# A nanobody against a DUF3263 domain-containing protein

The surface we are looking at belongs to a DUF3263 domain-containing protein. The nanobody covers helices and neighboring loops in the first half of the chain, where charged side chains mix with aromatic ones.

Target: MLTDRDIHMLDFERRWWRDPSAKREAIRSEFGVSPVRYFQQLNNLISQPDALDYDPVLVRMLLRRRDG

Starting nanobody: QVQLVESGGGLVQAGGSLRLSCAASGRTSSLASMGWFRQAQGKEREFVATIFVGSGYAYYTNSVKGRFTISRDDATNTVYLQMNSLKPEDTAIYYCAARVTDGAPYFREADGYDYWGQGTQVTVSS

Predicted starting complex, target first:
């Protein structure tokens, strides 16, 4: 079952971020972790079946990006 | 550390609109999100809406979706709740709340919020 933070992390990735610096700063402020740690957490999250159920298009895209 | 001051409450007829404001001051750079809760007489405080300060992403309780809009002015650290199509069941004290950056996961639950305003009364008459 996804937490509020998990849902916010997926929604956060759904947005188009033009400026990578702005994305990194928003990660620190909204999730309270470094960008490196955030992406580790995101990588674990998108493996969960509940994440796929929440937003299949996004999660499949993120899985392709992670797995290459 | 962070002080929150609400304004804009009042009495309004059903179908009417109000705009609430919440000005944040103090150490606001540590905030992850700001939002609104409400408490009707005899009920527990319930989540209304929150907005994340970096992304601007907003979340709403189901009963207000399409009627309420939360927004934020970065320059003034002020959050607004535009309440349209008000119903008598929206009558409550509305509290501004702020959540710090430390990664707290619970933006729909009151326990996840670190700072609270004193509340502003909204009364919707039929």
């Amino acid at each position: 079952m996804l937490t509020d933070r998990d849902i916010h992390m997926l929604d956060f990735e759904r947005r188009w971020w033009r400026d990578p610096s702005a994305k990194r700063e928003a990660i620190r402020s909204e999730f309270g972790v470094s960008p490196v740690r955030y992406f580790q957490q995101l990588n674990n999250l998108i493996s969960q079946p509940d994440a796929l159920d929440y937003d299949p298009v996004l999660v499949r895209m993120l899985l392709r990006r992670r797995d290459g | 550390q962070v002080q929150l001051v609400e304004s804009g409450g009042g009495l309004v007829q059903a179908g009417g609109s109000l705009r609430l404001s919440c000005a944040a001051s103090g150490r606001t750079s540590s905030l992850a999100s700001m939002g609104w809760f409400r408490q009707a007489q005899g009920k527990e405080r319930e989540f209304v809406a929150t907005i994340f300060v970096g992304s601007g992403y907003a979340y709403y309780t189901n009963s207000v979706k399409g009627r309420f809009t939360i927004s934020r002015d970065d320059a003034t650290n002020t959050v607004y709740l535009q309440m349209n199509s008000l119903k008598p069941e929206d009558t409550a004290i509305y509290y501004c709340a702020a959540r710090v950056t430390d990664g707290a996961p619970y933006f729909r639950e009151a326990d996840g919020y670190d700072y609270w305003g004193q509340g502003t009364q909204v009364t919707v008459s039929s």

All structures and outcomes here are computed, and no experiment backs them. Numbering is sequential along each chain, with no antibody scheme.

At the start, the nanobody's CDR2 lies across target His8, Asp11, Arg15 and Glu30, while CDR3 reaches target Asp4, Arg5 and Ser29. Every replacement is in the nanobody, and we compare each mutant with the reference, the best design so far.

## Tyr57Trp/Asp102Glu

This pair brings a large predicted loss. In CDR2, Tyr57 rests against target Asp11 and Arg15 and hydrogen-bonds to Arg14, while Asp102 in CDR3 has no steady partner. The mutant cannot be placed reliably, and we cannot yet separate the two replacements.

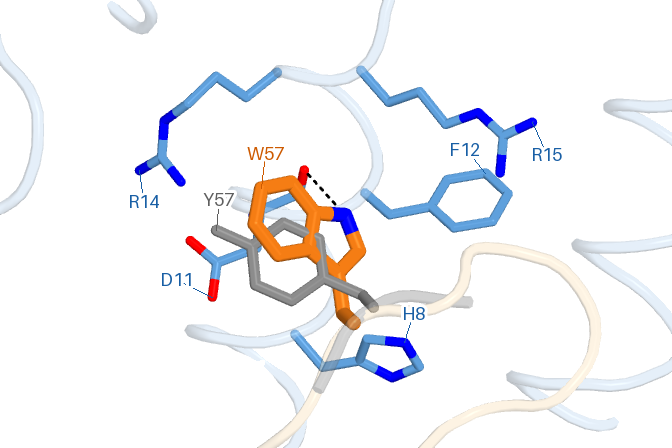
Tyr57Trp near target Asp11, Arg14 and Arg15, with the old side chain gray, the new one orange and the target's residues blue. Each close-up shows one of several predicted models, with close polar atoms joined by dashes; a bond that most other predictions lack is treated as absent in the text.

## Ser55Val/Tyr57Asp

The calculation strongly disfavors this mutant, leaving its position uncertain. Ser55, in CDR2, nestles against target Phe12 and Trp17, hydrogen-bonds to Glu30, and bonds through its backbone to Arg15 and Glu30. Valine has no hydroxyl, and Asp57 would bring negative charge near target Asp11. Either could hurt.

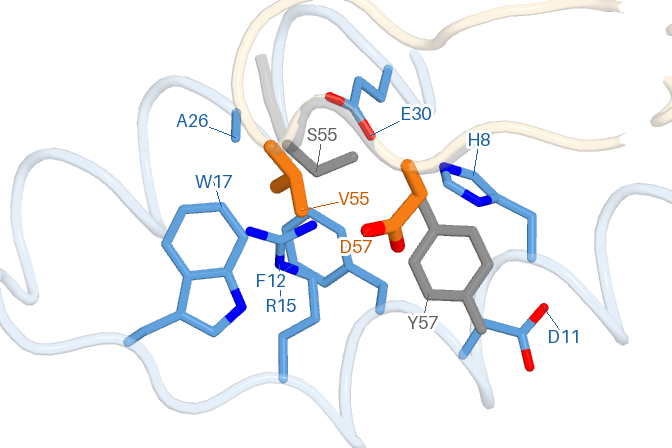
Ser55Val/Tyr57Asp laid onto the reference pose, near target Asp11, Phe12, Trp17 and Glu30.

## Tyr57Trp

On its own, tryptophan is predicted to bind far worse. No dependable complex emerges, so the earlier loss does not require Asp102Glu. The double ring may be too bulky for the space beside target Asp11 and Arg15.

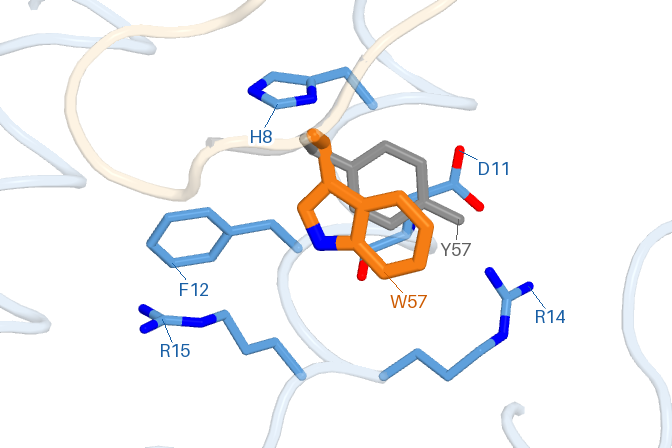
Tyr57Trp beside target Asp11, Arg14 and Arg15.

## Gly56Glu/Tyr106Lys

The predicted effect is strongly negative. Gly56 in CDR2 only brushes target Arg15 and Glu30, as Tyr106 in CDR3 brushes Asp4. Such light contacts do not explain why the modelled complex becomes unreliable, though glycine may allow a loop shape that glutamate resists.

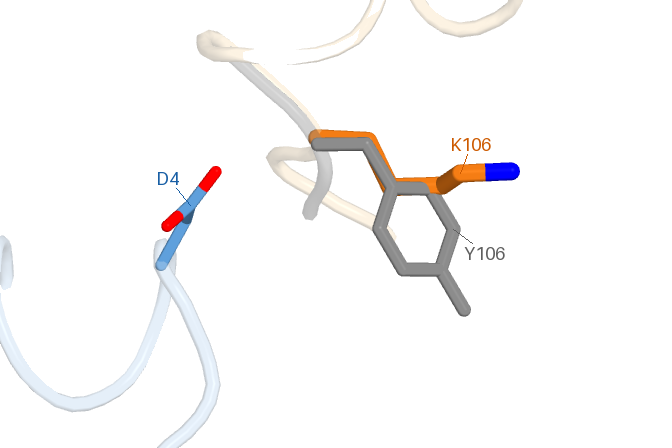
Tyr106Lys laid onto the reference pose, near target Asp4.

## Ser55Thr/Tyr57Asn/Tyr106Leu

This triple mutant underperforms badly in silico, with no convincing placement. Threonine keeps a hydroxyl but adds a methyl near target Phe12 and Trp17, asparagine removes the ring against Arg15, and leucine alters a marginal contact with Asp4. We cannot apportion the loss.

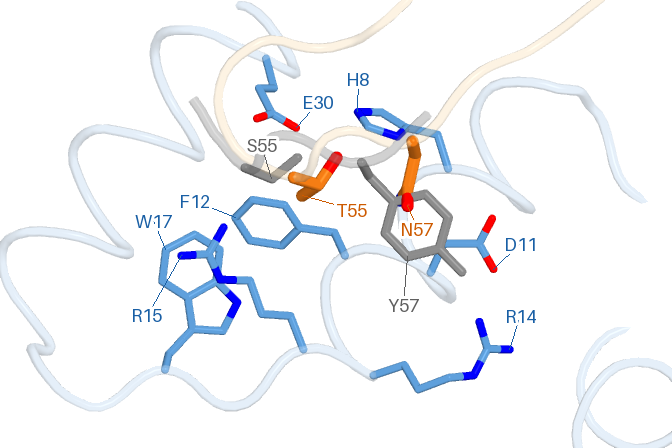
Ser55Thr and Tyr57Asn near target Phe12, Arg15, Trp17 and Glu30.

## Tyr59Glu

Here we get a large predicted loss. Tyr59, in CDR2, both leans on and hydrogen-bonds to target His8 and Asp11. The mutant finds no trustworthy pose, plausibly because glutamate gives up the ring and faces the like charge of Asp11.

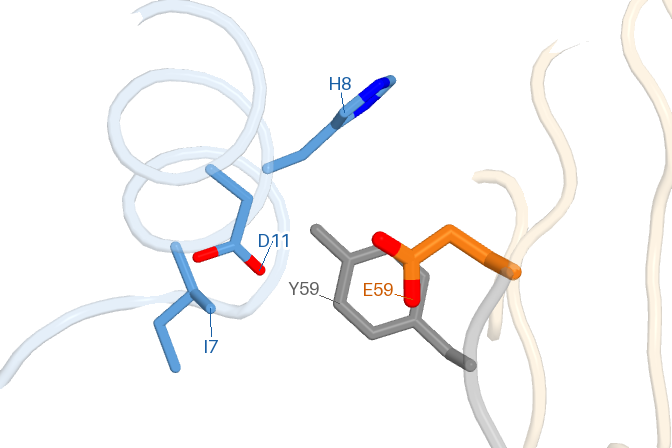
Tyr59Glu near target Ile7, His8 and Asp11.

## Tyr57Phe

Phenylalanine is favored by the calculation. Removing the hydroxyl costs the hydrogen bond to target Arg14, but the ring keeps Asp11 and Arg15 and now also meets His8 and Phe12. Set beside tryptophan, this suggests that a snugly seated single ring matters more than that bond. Tyr57Phe enters the reference.

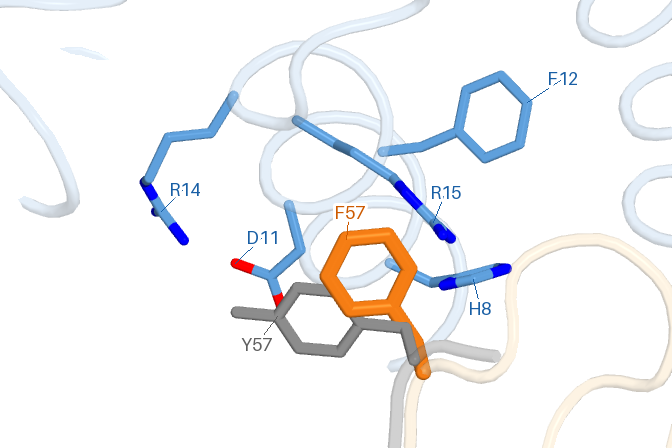
Tyr57Phe among target His8, Asp11, Phe12, Arg14 and Arg15.

## Ser55Asn/Pro105Ile

Together, these are predicted to bind much worse, and the pose becomes uncertain. Asparagine enlarges the serine lying against target Phe12 and Trp17. In CDR3, Pro105 touches target Thr3 and makes backbone-to-backbone hydrogen bonds with Asp4 and Arg5, an arrangement that isoleucine might loosen.

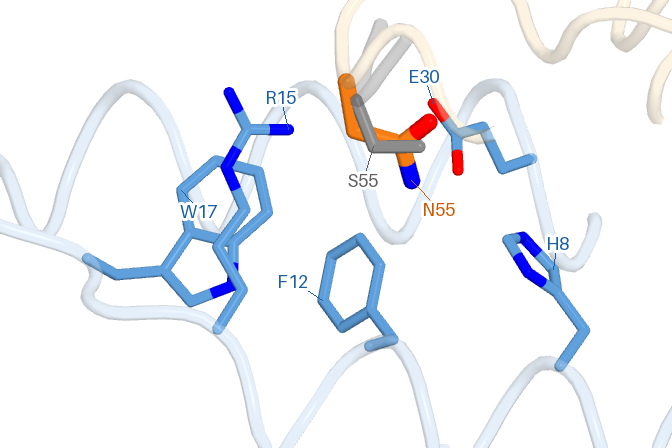
Ser55Asn laid onto the reference pose, near target Phe12, Trp17 and Glu30.

## Ala32Met

The predicted effect is about neutral. Ala32, in CDR1, only grazes target Ser29 and Glu30, whereas methionine settles against Glu30. Elsewhere, though, Thr101 loses its packing on target Ser29, and Pro105 loses Thr3 and its backbone bond to Asp4. These changes may cancel, and the reference keeps alanine.

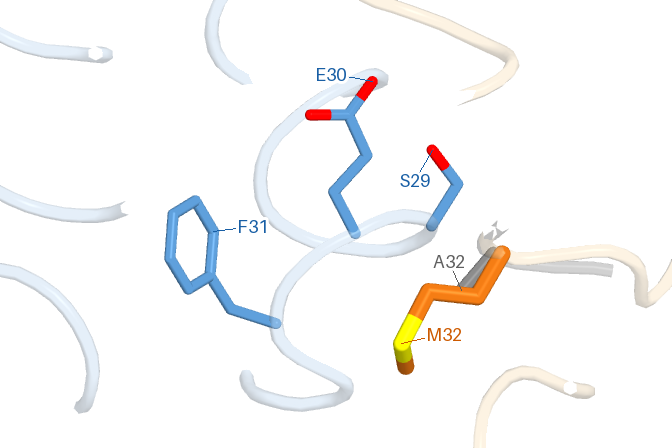
Ala32Met beside target Ser29, Glu30 and Phe31.

## Ala32Leu

Leucine is strongly disfavored by the calculation, which gives no reliable complex. Since methionine is tolerated, size alone is an unlikely cause. Perhaps a flexible, unbranched chain can bend around target Ser29 and Glu30 where branched leucine cannot.

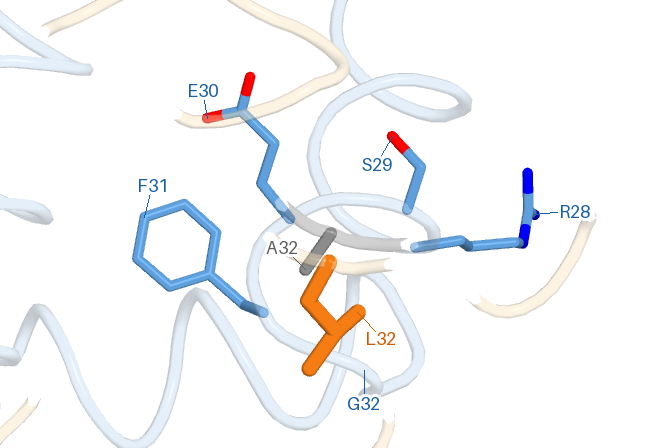
Ala32Leu beside target Ser29 and Glu30.

## Ala32Leu/Phe52Tyr

This combination falls far below the reference in silico, without a credible pose. Phe52, in CDR2, sits against target His8 and Glu30, and tyrosine adds a hydroxyl there. Leu32 alone already produces such a loss, so we learn only that tyrosine does not rescue it.

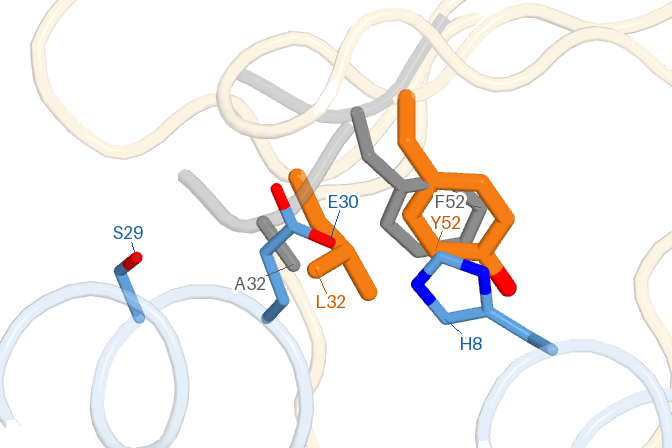
Ala32Leu/Phe52Tyr near target His8, Ser29 and Glu30.

## Ser55Met

Methionine gives a steep predicted loss, with no settled placement. A hydrophobic chain might seem to suit target Phe12 and Trp17, but it probably needs too much room, and it lacks serine's hydroxyl for Glu30.

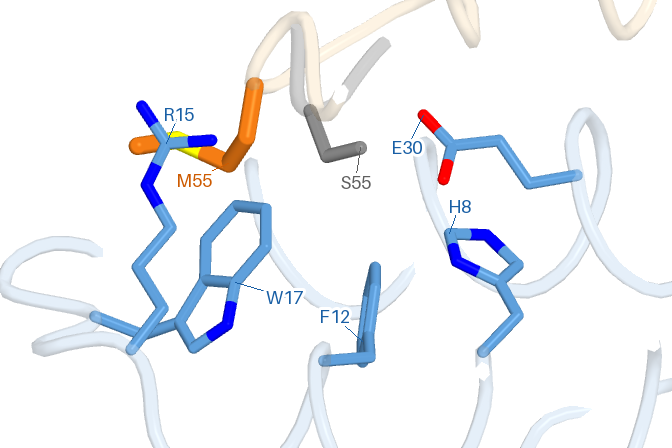
Ser55Met laid onto the reference pose, near target Phe12, Trp17 and Glu30.

## Leu31Asn/Tyr59Arg

The calculation heavily disfavors this pair and cannot position it with confidence. Leu31, in CDR1, hardly reaches target Ser29. Arginine could in principle pair with target Asp11, but like glutamate it removes the Tyr59 ring from His8. That is a plausible cause, though Asn31 may contribute.

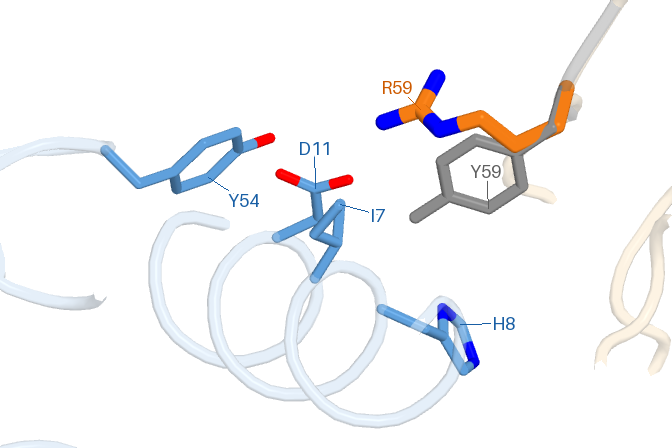
Tyr59Arg laid onto the reference pose, near target Ile7, His8 and Asp11.

## Ser55Asn

By itself, asparagine has a strongly negative predicted effect. The complex is uncertain even with Pro105 intact, so polarity is not enough here. Every replacement we have seen at 55 is larger than serine, which suggests a tight space between target Phe12, Trp17 and Glu30.

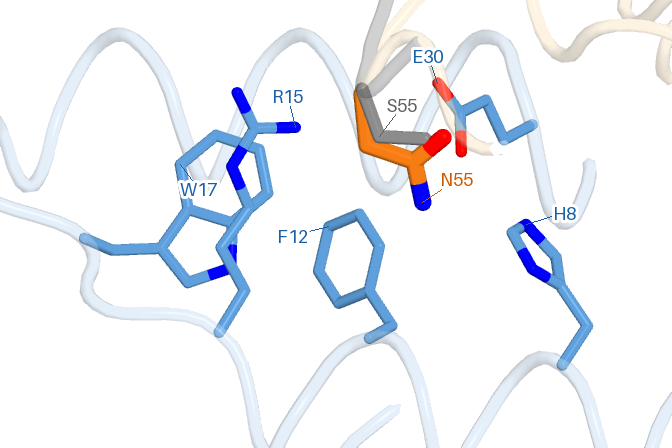
Ser55Asn laid onto the reference pose, beside target Phe12, Arg15, Trp17 and Glu30.

## Gly54Gln/Thr101Pro/Asp102Asn

These three deliver a large predicted gain. In CDR2, Gln54 keeps glycine's backbone hydrogen bond to target Glu30 and adds packing against Ala26 and Glu30. Pro101 preserves the contact with target Ser29 and may stiffen CDR3. Asn102 sheds a negative charge and lightly approaches target Phe31 and Gly32. We cannot credit any one replacement, and all three enter the reference.

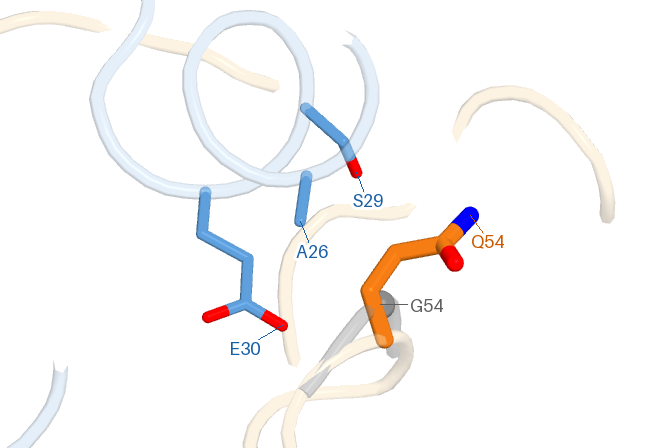
Gly54Gln beside target Ala26, Ser29 and Glu30.

## Asn102Ser/Gly103Lys

This CDR3 pair outperforms the reference in silico. Ser102 stays peripheral, skimming target Arg5 and Glu30 as well as Phe31 and Gly32. Where Gly103 only skirts target Arg5 and Phe31, lysine lies against Val33, presumably using its hydrocarbon stem. That contact may help, though neither replacement is tested alone. Both are carried forward.

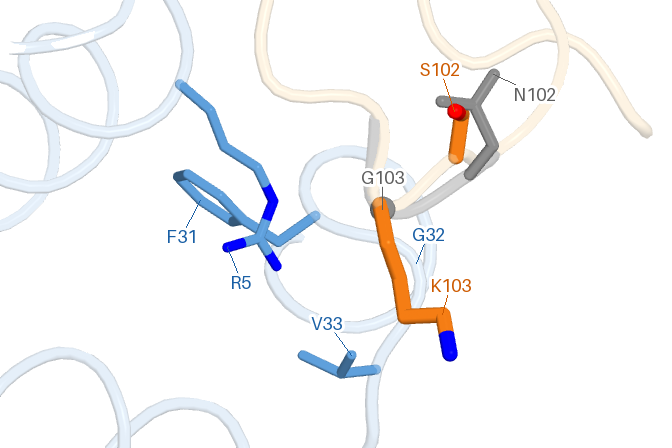
Asn102Ser/Gly103Lys near target Arg5, Phe31, Gly32 and Val33.

## Pro101Gly/Tyr106Phe/Arg108Met

This CDR3 mutant is predicted to bind far worse. Gly101 barely reaches target Ser29, which proline rests against. Phe106 keeps the packing that tyrosine by now makes on target Thr3 and Asp4. Met108 retains the packing and backbone bond to Asp4 but loses the salt bridge. The missing charge pair and a looser loop are both reasonable suspects, and the reference stands.

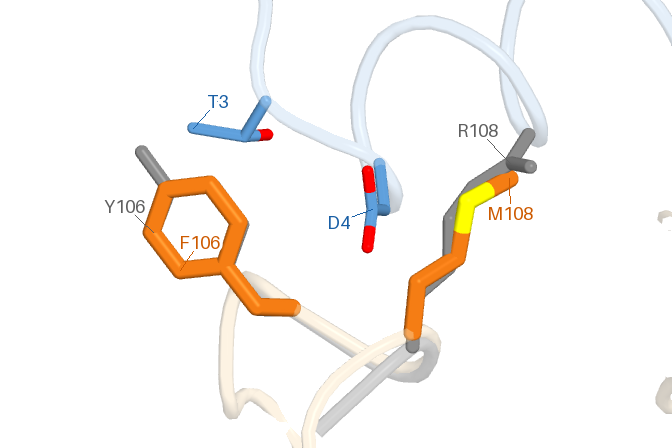
Tyr106Phe and Arg108Met beside target Thr3 and Asp4.

## Gly54Gln/Tyr57Phe/Thr101Pro/Asp102Ser/Gly103Lys

The best design overall carries these five replacements. It is predicted to bind far better than the start, with a confidently modelled interface.

Final nanobody: QVQLVESGGGLVQAGGSLRLSCAASGRTSSLASMGWFRQAQGKEREFVATIFVQSGFAYYTNSVKGRFTISRDDATNTVYLQMNSLKPEDTAIYYCAARVPSKAPYFREADGYDYWGQGTQVTVSS

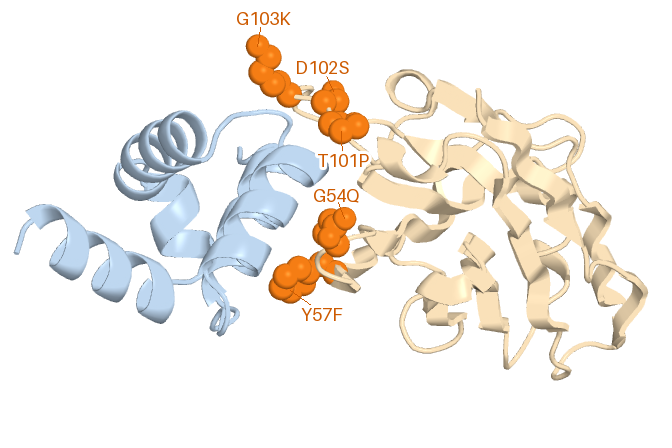
The whole final complex, target pale blue and nanobody pale orange, with side chains that differ from the start as orange spheres.

So what does this target want? In CDR2, the predictions favor single aromatic rings around target His8 and Asp11: phenylalanine at 57, tyrosine at 59 for its hydrogen bonds, and the retained Phe52. They favor a small serine at 55, against target Phe12 and Trp17 and bonded to Glu30. Glutamine at 54, reaching target Ala26, is favored as part of a combination.

In CDR3, the favored design has proline at 101 against target Ser29, serine at 102, and a long lysine at 103 against Val33. Pro105, Tyr106, Phe107 and Arg108 hold the target's Thr3 to Arg5 stretch through packing, backbone hydrogen bonds and the arginine's salt bridge to Asp4. The evidence for this loop comes from grouped replacements, so individual roles are less certain.

The predictions argue against enlarging Ser55, or placing tryptophan at 57, glutamate at 59 or leucine at 32. More tentatively, they discourage losing the ring at 57, the glycine at 56, the prolines at 101 and 105, or the positive charge at 108.